Mutating a minibinder against a Chitinophagales outer membrane protein

The target sequence, from a Chitinophagales outer membrane protein with a beta-barrel domain: MKTIGKRWLFLFLIIPCLSWGQKPLKVKYTKAGIFSLGMRIPFGFSRSYGILNVAQGLGIESRIQLGKHYNTEYYGDYLLSKQGDSAIRSNGHIGASFLLYPQDKLRRVQPFVFAGPDADFEKIHQQTNASNAASRWNFAAHAGLGMHLNISWRSDITLSTAYMLHFGNKIGIGNIAEQPVYLINGTGTDGHLLFTISMNFKIIDLWKKLRW

The starting binder, 71 residues long: DEKAIEILEKFAEALKELIKALKISVKKMKKSKNGSSDDIKDLKVIIAFLDIMYKALKALLKEEKRFIKKQ

Predicted starting complex, target first:
Amino acid sequence: MKTIGKRWLFLFLIIPCLSWGQKPLKVKYTKAGIFSLGMRIPFGFSRSYGILNVAQGLGIESRIQLGKHYNTEYYGDYLLSKQGDSAIRSNGHIGASFLLYPQDKLRRVQPFVFAGPDADFEKIHQQTNASNAASRWNFAAHAGLGMHLNISWRSDITLSTAYMLHFGNKIGIGNIAEQPVYLINGTGTDGHLLFTISMNFKIIDLWKKLRW
Amino acid sequence: DEKAIEILEKFAEALKELIKALKISVKKMKKSKNGSSDDIKDLKVIIAFLDIMYKALKALLKEEKRFIKKQ
Repeated sequence: MKTIGKRWLFLFLIIPCLSWGQKPLKVKYTKAGIFSLGMRIPFGFSRSYGILNVAQGLGIESRIQLGKHYNTEYYGDYLLSKQGDSAIRSNGHIGASFLLYPQDKLRRVQPFVFAGPDADFEKIHQQTNASNAASRWNFAAHAGLGMHLNISWRSDITLSTAYMLHFGNKIGIGNIAEQPVYLINGTGTDGHLLFTISMNFKIIDLWKKLRW
Repeated sequence: DEKAIEILEKFAEALKELIKALKISVKKMKKSKNGSSDDIKDLKVIIAFLDIMYKALKALLKEEKRFIKKQ
């Protein structure tokens, strides 16, 4: 996995950039009302119990363009990781973002900044005993940067990086009779770094009368 | 765990090498024929974004190493 993992990570990053080289189609649909749908692959990095936790997941998204410089994005992600050697950690993120496009011209590469609120659901359960589990629901907020790689007049691949902060209950590890027990243990602020790759498709103009 | 840090270190190095390769491509485009100004600008945005990703990842790894050292 070590050598193969490095090669796959490199290919994962370079493939979207290489598709850039074709004769570009100018992005035509940036006006208010453009509705889009997409799929997401989020990667999360956080510390839990002094251990770096790496999560990977899948998600869906939609966008409603507000104007030339403004978009909104609504998403749901489900991420999985291992918690130590014996537990599974699951996270659900449901959230929204406001996207700001600084460029005046519509280009193949369209950078943006974004921020917004989330709801974060987390569950940790023991692999061998699923009833040994704890879950919690927290408010969260995120901010980050991204870029759309526009591959056609209606489709893009998007890369983004964000930091997400969670507020509220924490899941901890208790020790009863020398066995781990997962339970709600305290409150506070927690955070993680997210890298997300997504593919998105412009479907329809919601403000325009639909005609055949 | 130590495996996760090793994977992230390798990812960071791959990202750094990609950034270098893209910078070389920009230099070639500037020399070869007054290549498209728009294409050069697009590549510079990609380079800037990847550099931010690289720096965020290095910061995460630096903090993780500090935490382990404190333990």

The binder's two helices lay against a largely hydrophobic site. Helix 1 faced the target's N-terminal helical region and strand residues F45 and L52. Helix 2 ran from the target's loop residue R107, across strands bearing L145, M147 and F195, to R47. All structures and binding effects here are predictions and could be mistaken. Each mutant was built on the baseline, the best binder so far.

The interaction between the target and the D1T+L60V mutant was predicted to be essentially unaffected. Position 1 only grazed the target in either form. In helix 2, L60 had rested on the target's F45 and L52, whereas the shorter valine met L193. That alternative hydrophobic contact may have offset the loss. The starting binder remained the baseline.

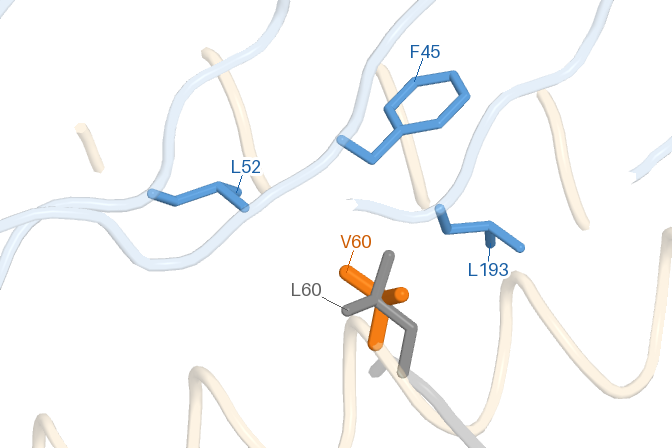
L60V near the target's F45, L52 and L193, with the old side chain gray, the new one orange and target residues blue. The close-ups each come from a single predicted structure, whose polar contacts are dashed; the text counts only contacts that most of the models share.

With E64S+F67L, the binder was expected to bind less avidly, and it could not be placed reliably on the target. E64 had formed a salt bridge with the target's R47, while F67 lay against R47 and G50. Serine has no charge and leucine no flat ring, so either mutation could have loosened this end of helix 2. Neither was kept.

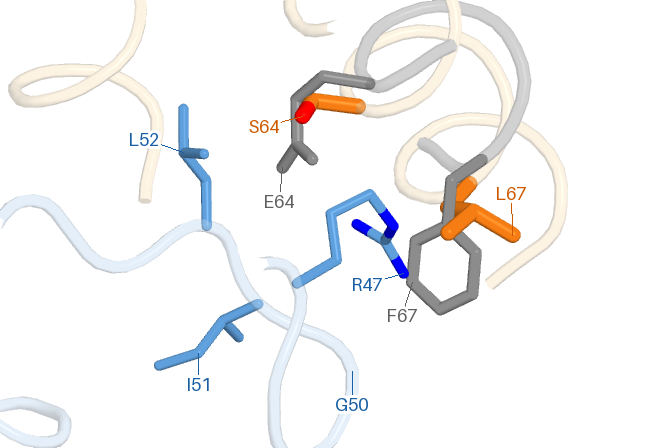
E64S+F67L with the target's R47, G50, I51 and L52.

Computationally, L8I+L43E+F49L+E63K bound less well than the baseline, and its position was uncertain. L8 had touched the target's F45 and L52, and L43 its W20, while E63 only brushed R47. F49 had covered a broad strand surface including the target's L145, G146 and M147. Glycine leaves room for a ring that leucine may fill poorly, although any of these discarded mutations could have contributed.

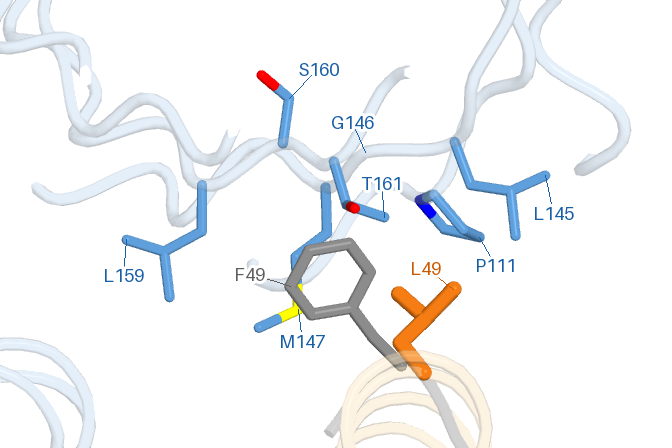
F49L, laid onto the earlier design's pose, with the target's L145, G146, M147 and L159.

A4Q+I7Q made the binder's predicted binding far stronger. Both positions lie early in helix 1. A4 had touched the target's L52, and the longer glutamine reached V54. I7 had lacked a steady partner, whereas Q7 made a backbone hydrogen bond with the target's K6. Trading an unused hydrophobic side chain for a hydrogen bond plausibly helped, though the two mutations were not tested separately. This mutant became the baseline.

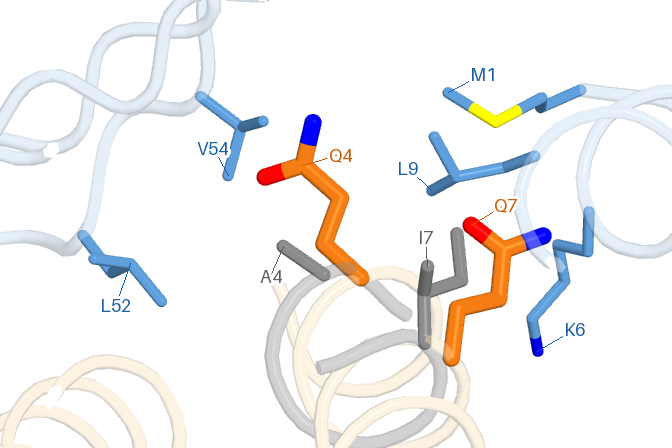
A4Q+I7Q with the target's K6, L9, L52 and V54.

The modelled interaction suffered badly with F49R+M53D, and no dependable complex emerged. In the middle of helix 2, F49 had covered the target surface around M147, and M53 had touched the target's F195. Burying charges against such nonpolar partners means stripping away water with little in return, which probably explains the loss. The baseline stood.

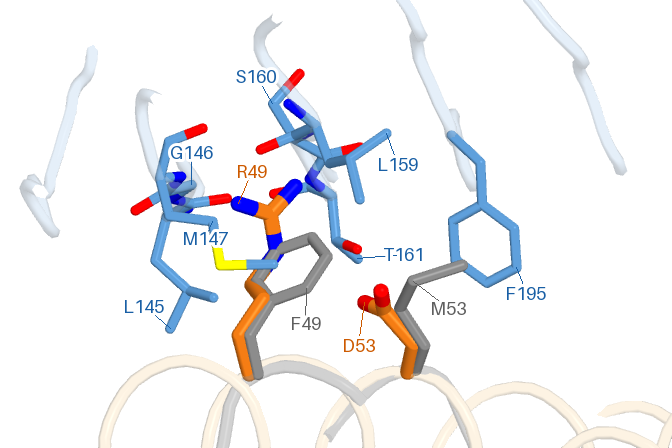
F49R+M53D, laid onto the earlier design's pose, with the target's L145, M147, L159 and F195.

With I46P+F49H, the binder was predicted to bind far less avidly, with no well-defined position on the target. I46 had nestled against the target's V109, M147 and L149, one helical turn from F49. Proline disrupts a helix's backbone hydrogen bonds, and histidine is smaller and more polar than phenylalanine. Both could have disturbed this hydrophobic patch, and both were dropped.

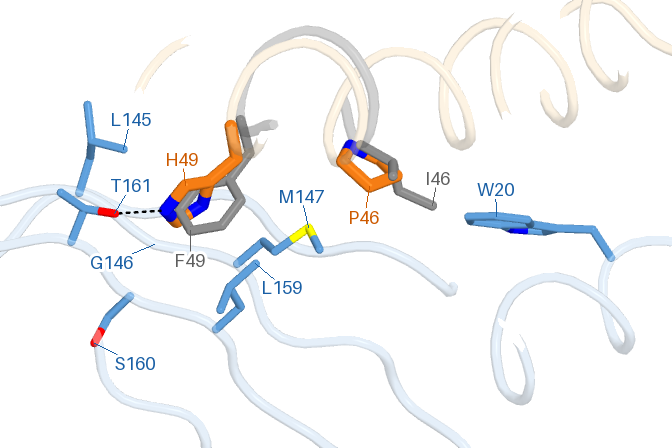
I46P+F49H with the target's W20, L145, G146 and M147.

In the calculations, D38Q+I52Y compared very unfavorably with the baseline and left the binding mode unresolved. D38, near the start of helix 2, had formed a salt bridge with the target's R107, which neutral glutamine cannot do. I52 had touched the target's L145, where tyrosine may have been too bulky. Neither mutation was carried forward.

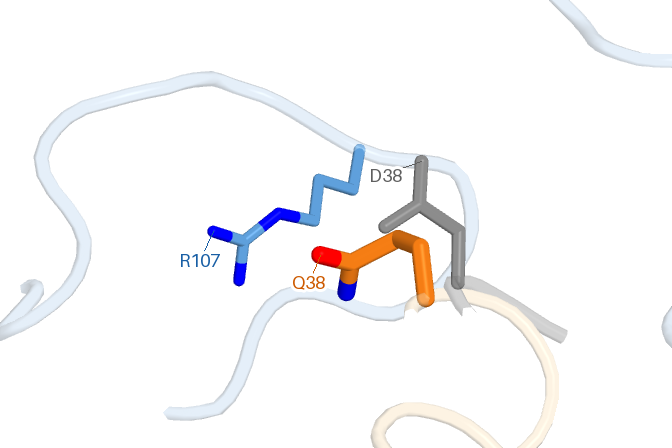
D38Q with the target's R107.

D38Q+L60Y made predicted binding much worse. Q38 still hydrogen-bonded to the target's R107, but the salt bridge was gone and the binder's K41 lost contact with that arginine. Y60 met the target's L193 instead of F45, R47 and L52. Valine had made a similar move without evident cost, so the shift alone seems an insufficient explanation. The lost charge, shared with the previous mutant, was a plausible cause, as was tyrosine's bulk or hydroxyl. The baseline was unchanged.

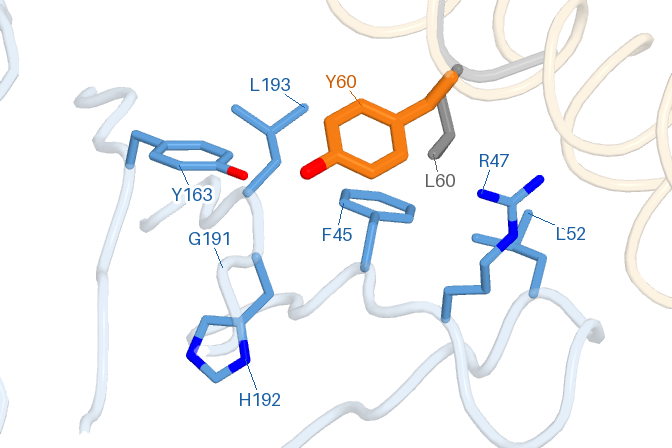
L60Y with the target's F45, R47, L52 and L193.

The predicted interaction suffered with Q4V+L8M+L43Y+E64R. V4 kept the contact with the target's V54, and M8 extended from F45 to L52 and V54. However, Y43 left the target's W20, and the binder's F11 and L18 lost contacts with the target's helix. R64 hydrogen-bonded to the backbone of the target's G50 rather than L52, and gave up the salt bridge to R47. These losses apparently outweighed the gains, and the mutant was set aside.

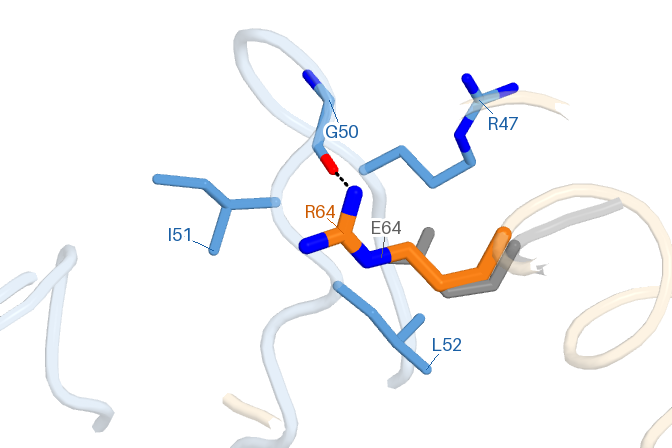
E64R with the target's R47, G50, I51 and L52.

With I5F+D38G+A56K+F67P, the binder was expected to bind much less avidly, and its placement was unreliable. I5 had only skimmed the target's L52. Glycine removed D38's charge pairing with the target's R107, lysine put a charge where A56 had met L193, and proline replaced the ring beside R47 and G50. Glycine and proline also tend to destabilize helices. No single cause could be isolated, and nothing was retained.

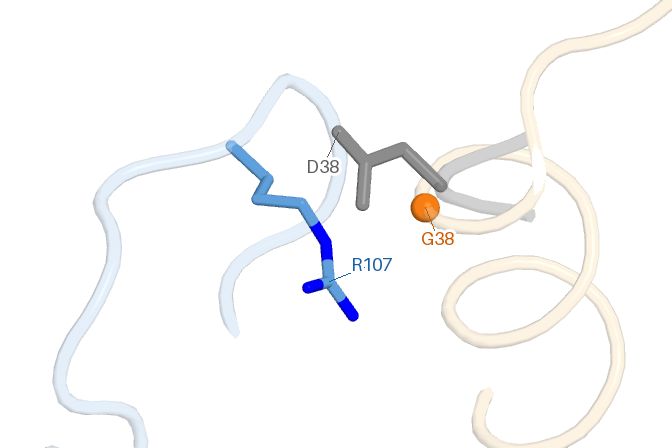
D38G, laid onto the earlier design's pose, with the target's R107.

Computationally, the binder carrying L43Q+L60F bound better than the baseline. Q43 preserved leucine's contact with the target's W20 and added a hydrogen bond to it. F60 stayed against the target's F45 and L52, touching S46 in place of R47. The binder's F11 and M53 also gained contact with the target's F12. Glutamine may suit a tryptophan's mixed polar and nonpolar character, and a ring without a hydroxyl may suit the patch at F45. The pair entered the baseline together.

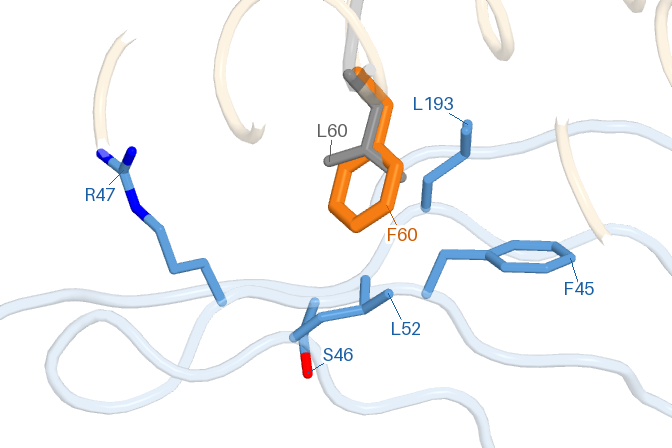
L60F with the target's F45, S46, R47 and L52.

M53A+F60L left predicted binding far weaker. Alanine still touched the target's F195 but lost methionine's reach to F12. Returning to leucine at position 60 kept the target's F45 and L52 but gave up S46. Since leucine had served in earlier baselines, shortening M53 may well have mattered, although the reversion could share the blame. The baseline kept M53 and F60.

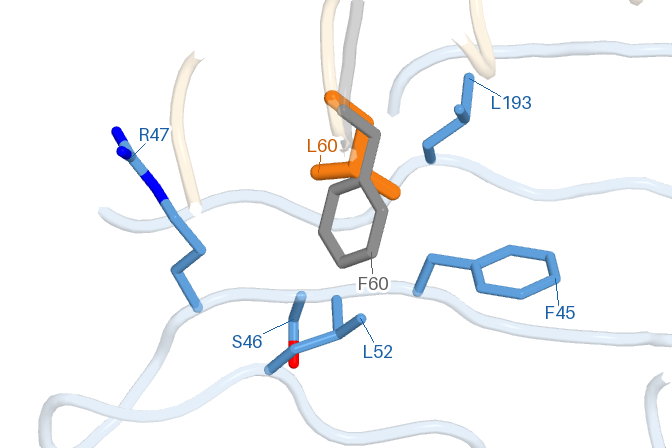
F60L with the target's F45, S46, L52 and L193.

The interaction was computed to suffer greatly with V45I+L57Y. I45 touched the target's V109 and P111 just as valine had, and Y57 added the target's F45 to leucine's contact with F195. Elsewhere, the binder's L8 gained the target's V54, while S25 lost W20 and A56 lost L193. The larger side chains may have shifted the fit, but the contacts do not explain so large a drop. Both mutations were discarded.

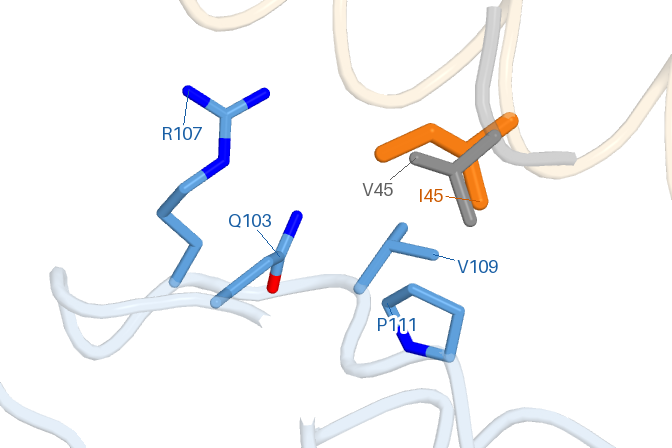
V45I with the target's Q103, R107, V109 and P111.

With Q4W+S25F+K41Y+L57W, the binder was predicted to bind far less avidly, and no trustworthy arrangement was found. Q4 had by then only brushed the target's L52 and V54, while S25 touched W20, K41 touched R107 and L57 touched F195. Putting large rings at all these positions may have crowded the interface, consistent with the earlier tyrosine at 57. The baseline stayed as it was.

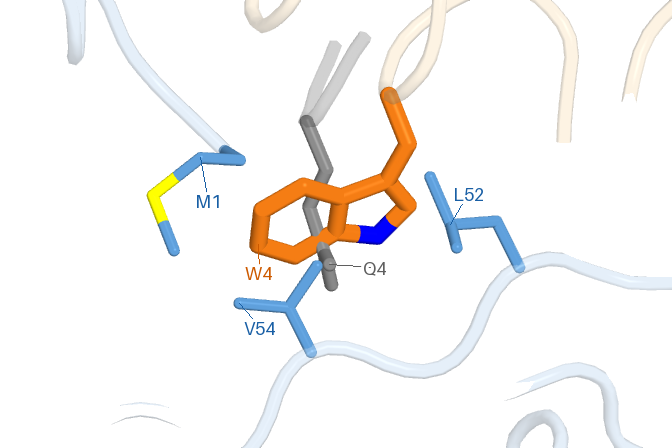
Q4W with the target's M1, L52 and V54.

In the model, K10R+D39E+L50F+F67R bound favorably compared with the baseline. K10 had sat near the target's like-charged K6, whereas R10 had no steady contact, and neither did E39, whose predecessor had grazed R107. L50 had touched the target's P16, and phenylalanine extended this to F12 and L159, bridging the target's helical region and a strand. R67 stayed against the target's R47 despite their like charges. F50 seemed the likeliest contributor, with some possible relief of repulsion at position 10, but neither was isolated. All four mutations were kept.

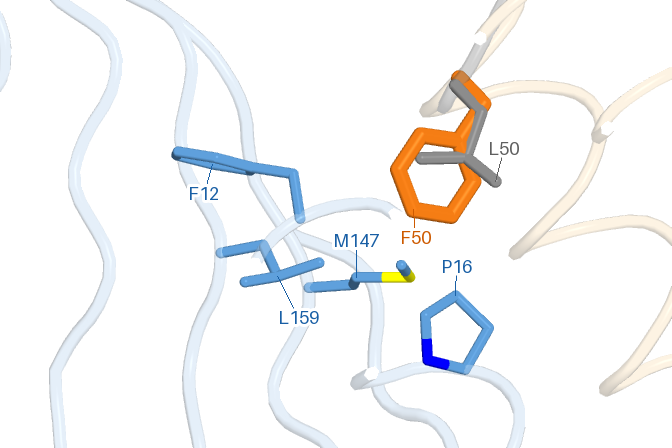
L50F with the target's F12, P16, M147 and L159.

This mutant was the best overall, with a confidently modelled interface and far better predicted binding than the start. It carried A4Q+I7Q+K10R+D39E+L43Q+L50F+L60F+F67R.

Its sequence: DEKQIEQLERFAEALKELIKALKISVKKMKKSKNGSSDEIKDQKVIIAFFDIMYKALKAFLKEEKRRIKKQ

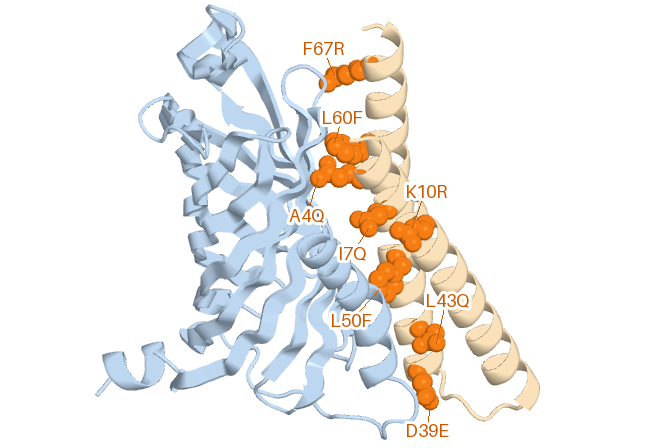
The final complex, with the target pale blue, the binder pale orange and side chains that differ from the start shown as orange spheres.

For this target, the predictions favor a hydrophobic face on helix 2. The binder's I46 and F49 covered the target's strands around M147, F50 and M53 reached F12, and F60 lay against F45 and L52. Smaller nonpolar side chains at 45, 52, 56 and 57 completed that face, while L8, F11, L15, L18 and L22 supplied hydrophobic contacts from helix 1.

Around this core, the predictions favor acidic residues at 38, 42 and 64, which in the final model paired with the target's K105, R107 and R47, respectively. They also favor glutamine at 43 for a hydrogen bond to the target's W20, and at 4 and 7, which ended up beside its K6. They disfavor replacing F49, shortening or charging M53, removing the acids at 38 or 64, placing large rings at 57 and putting proline in helix 2. Because mutations always came in groups, these preferences remain inferences about individual positions.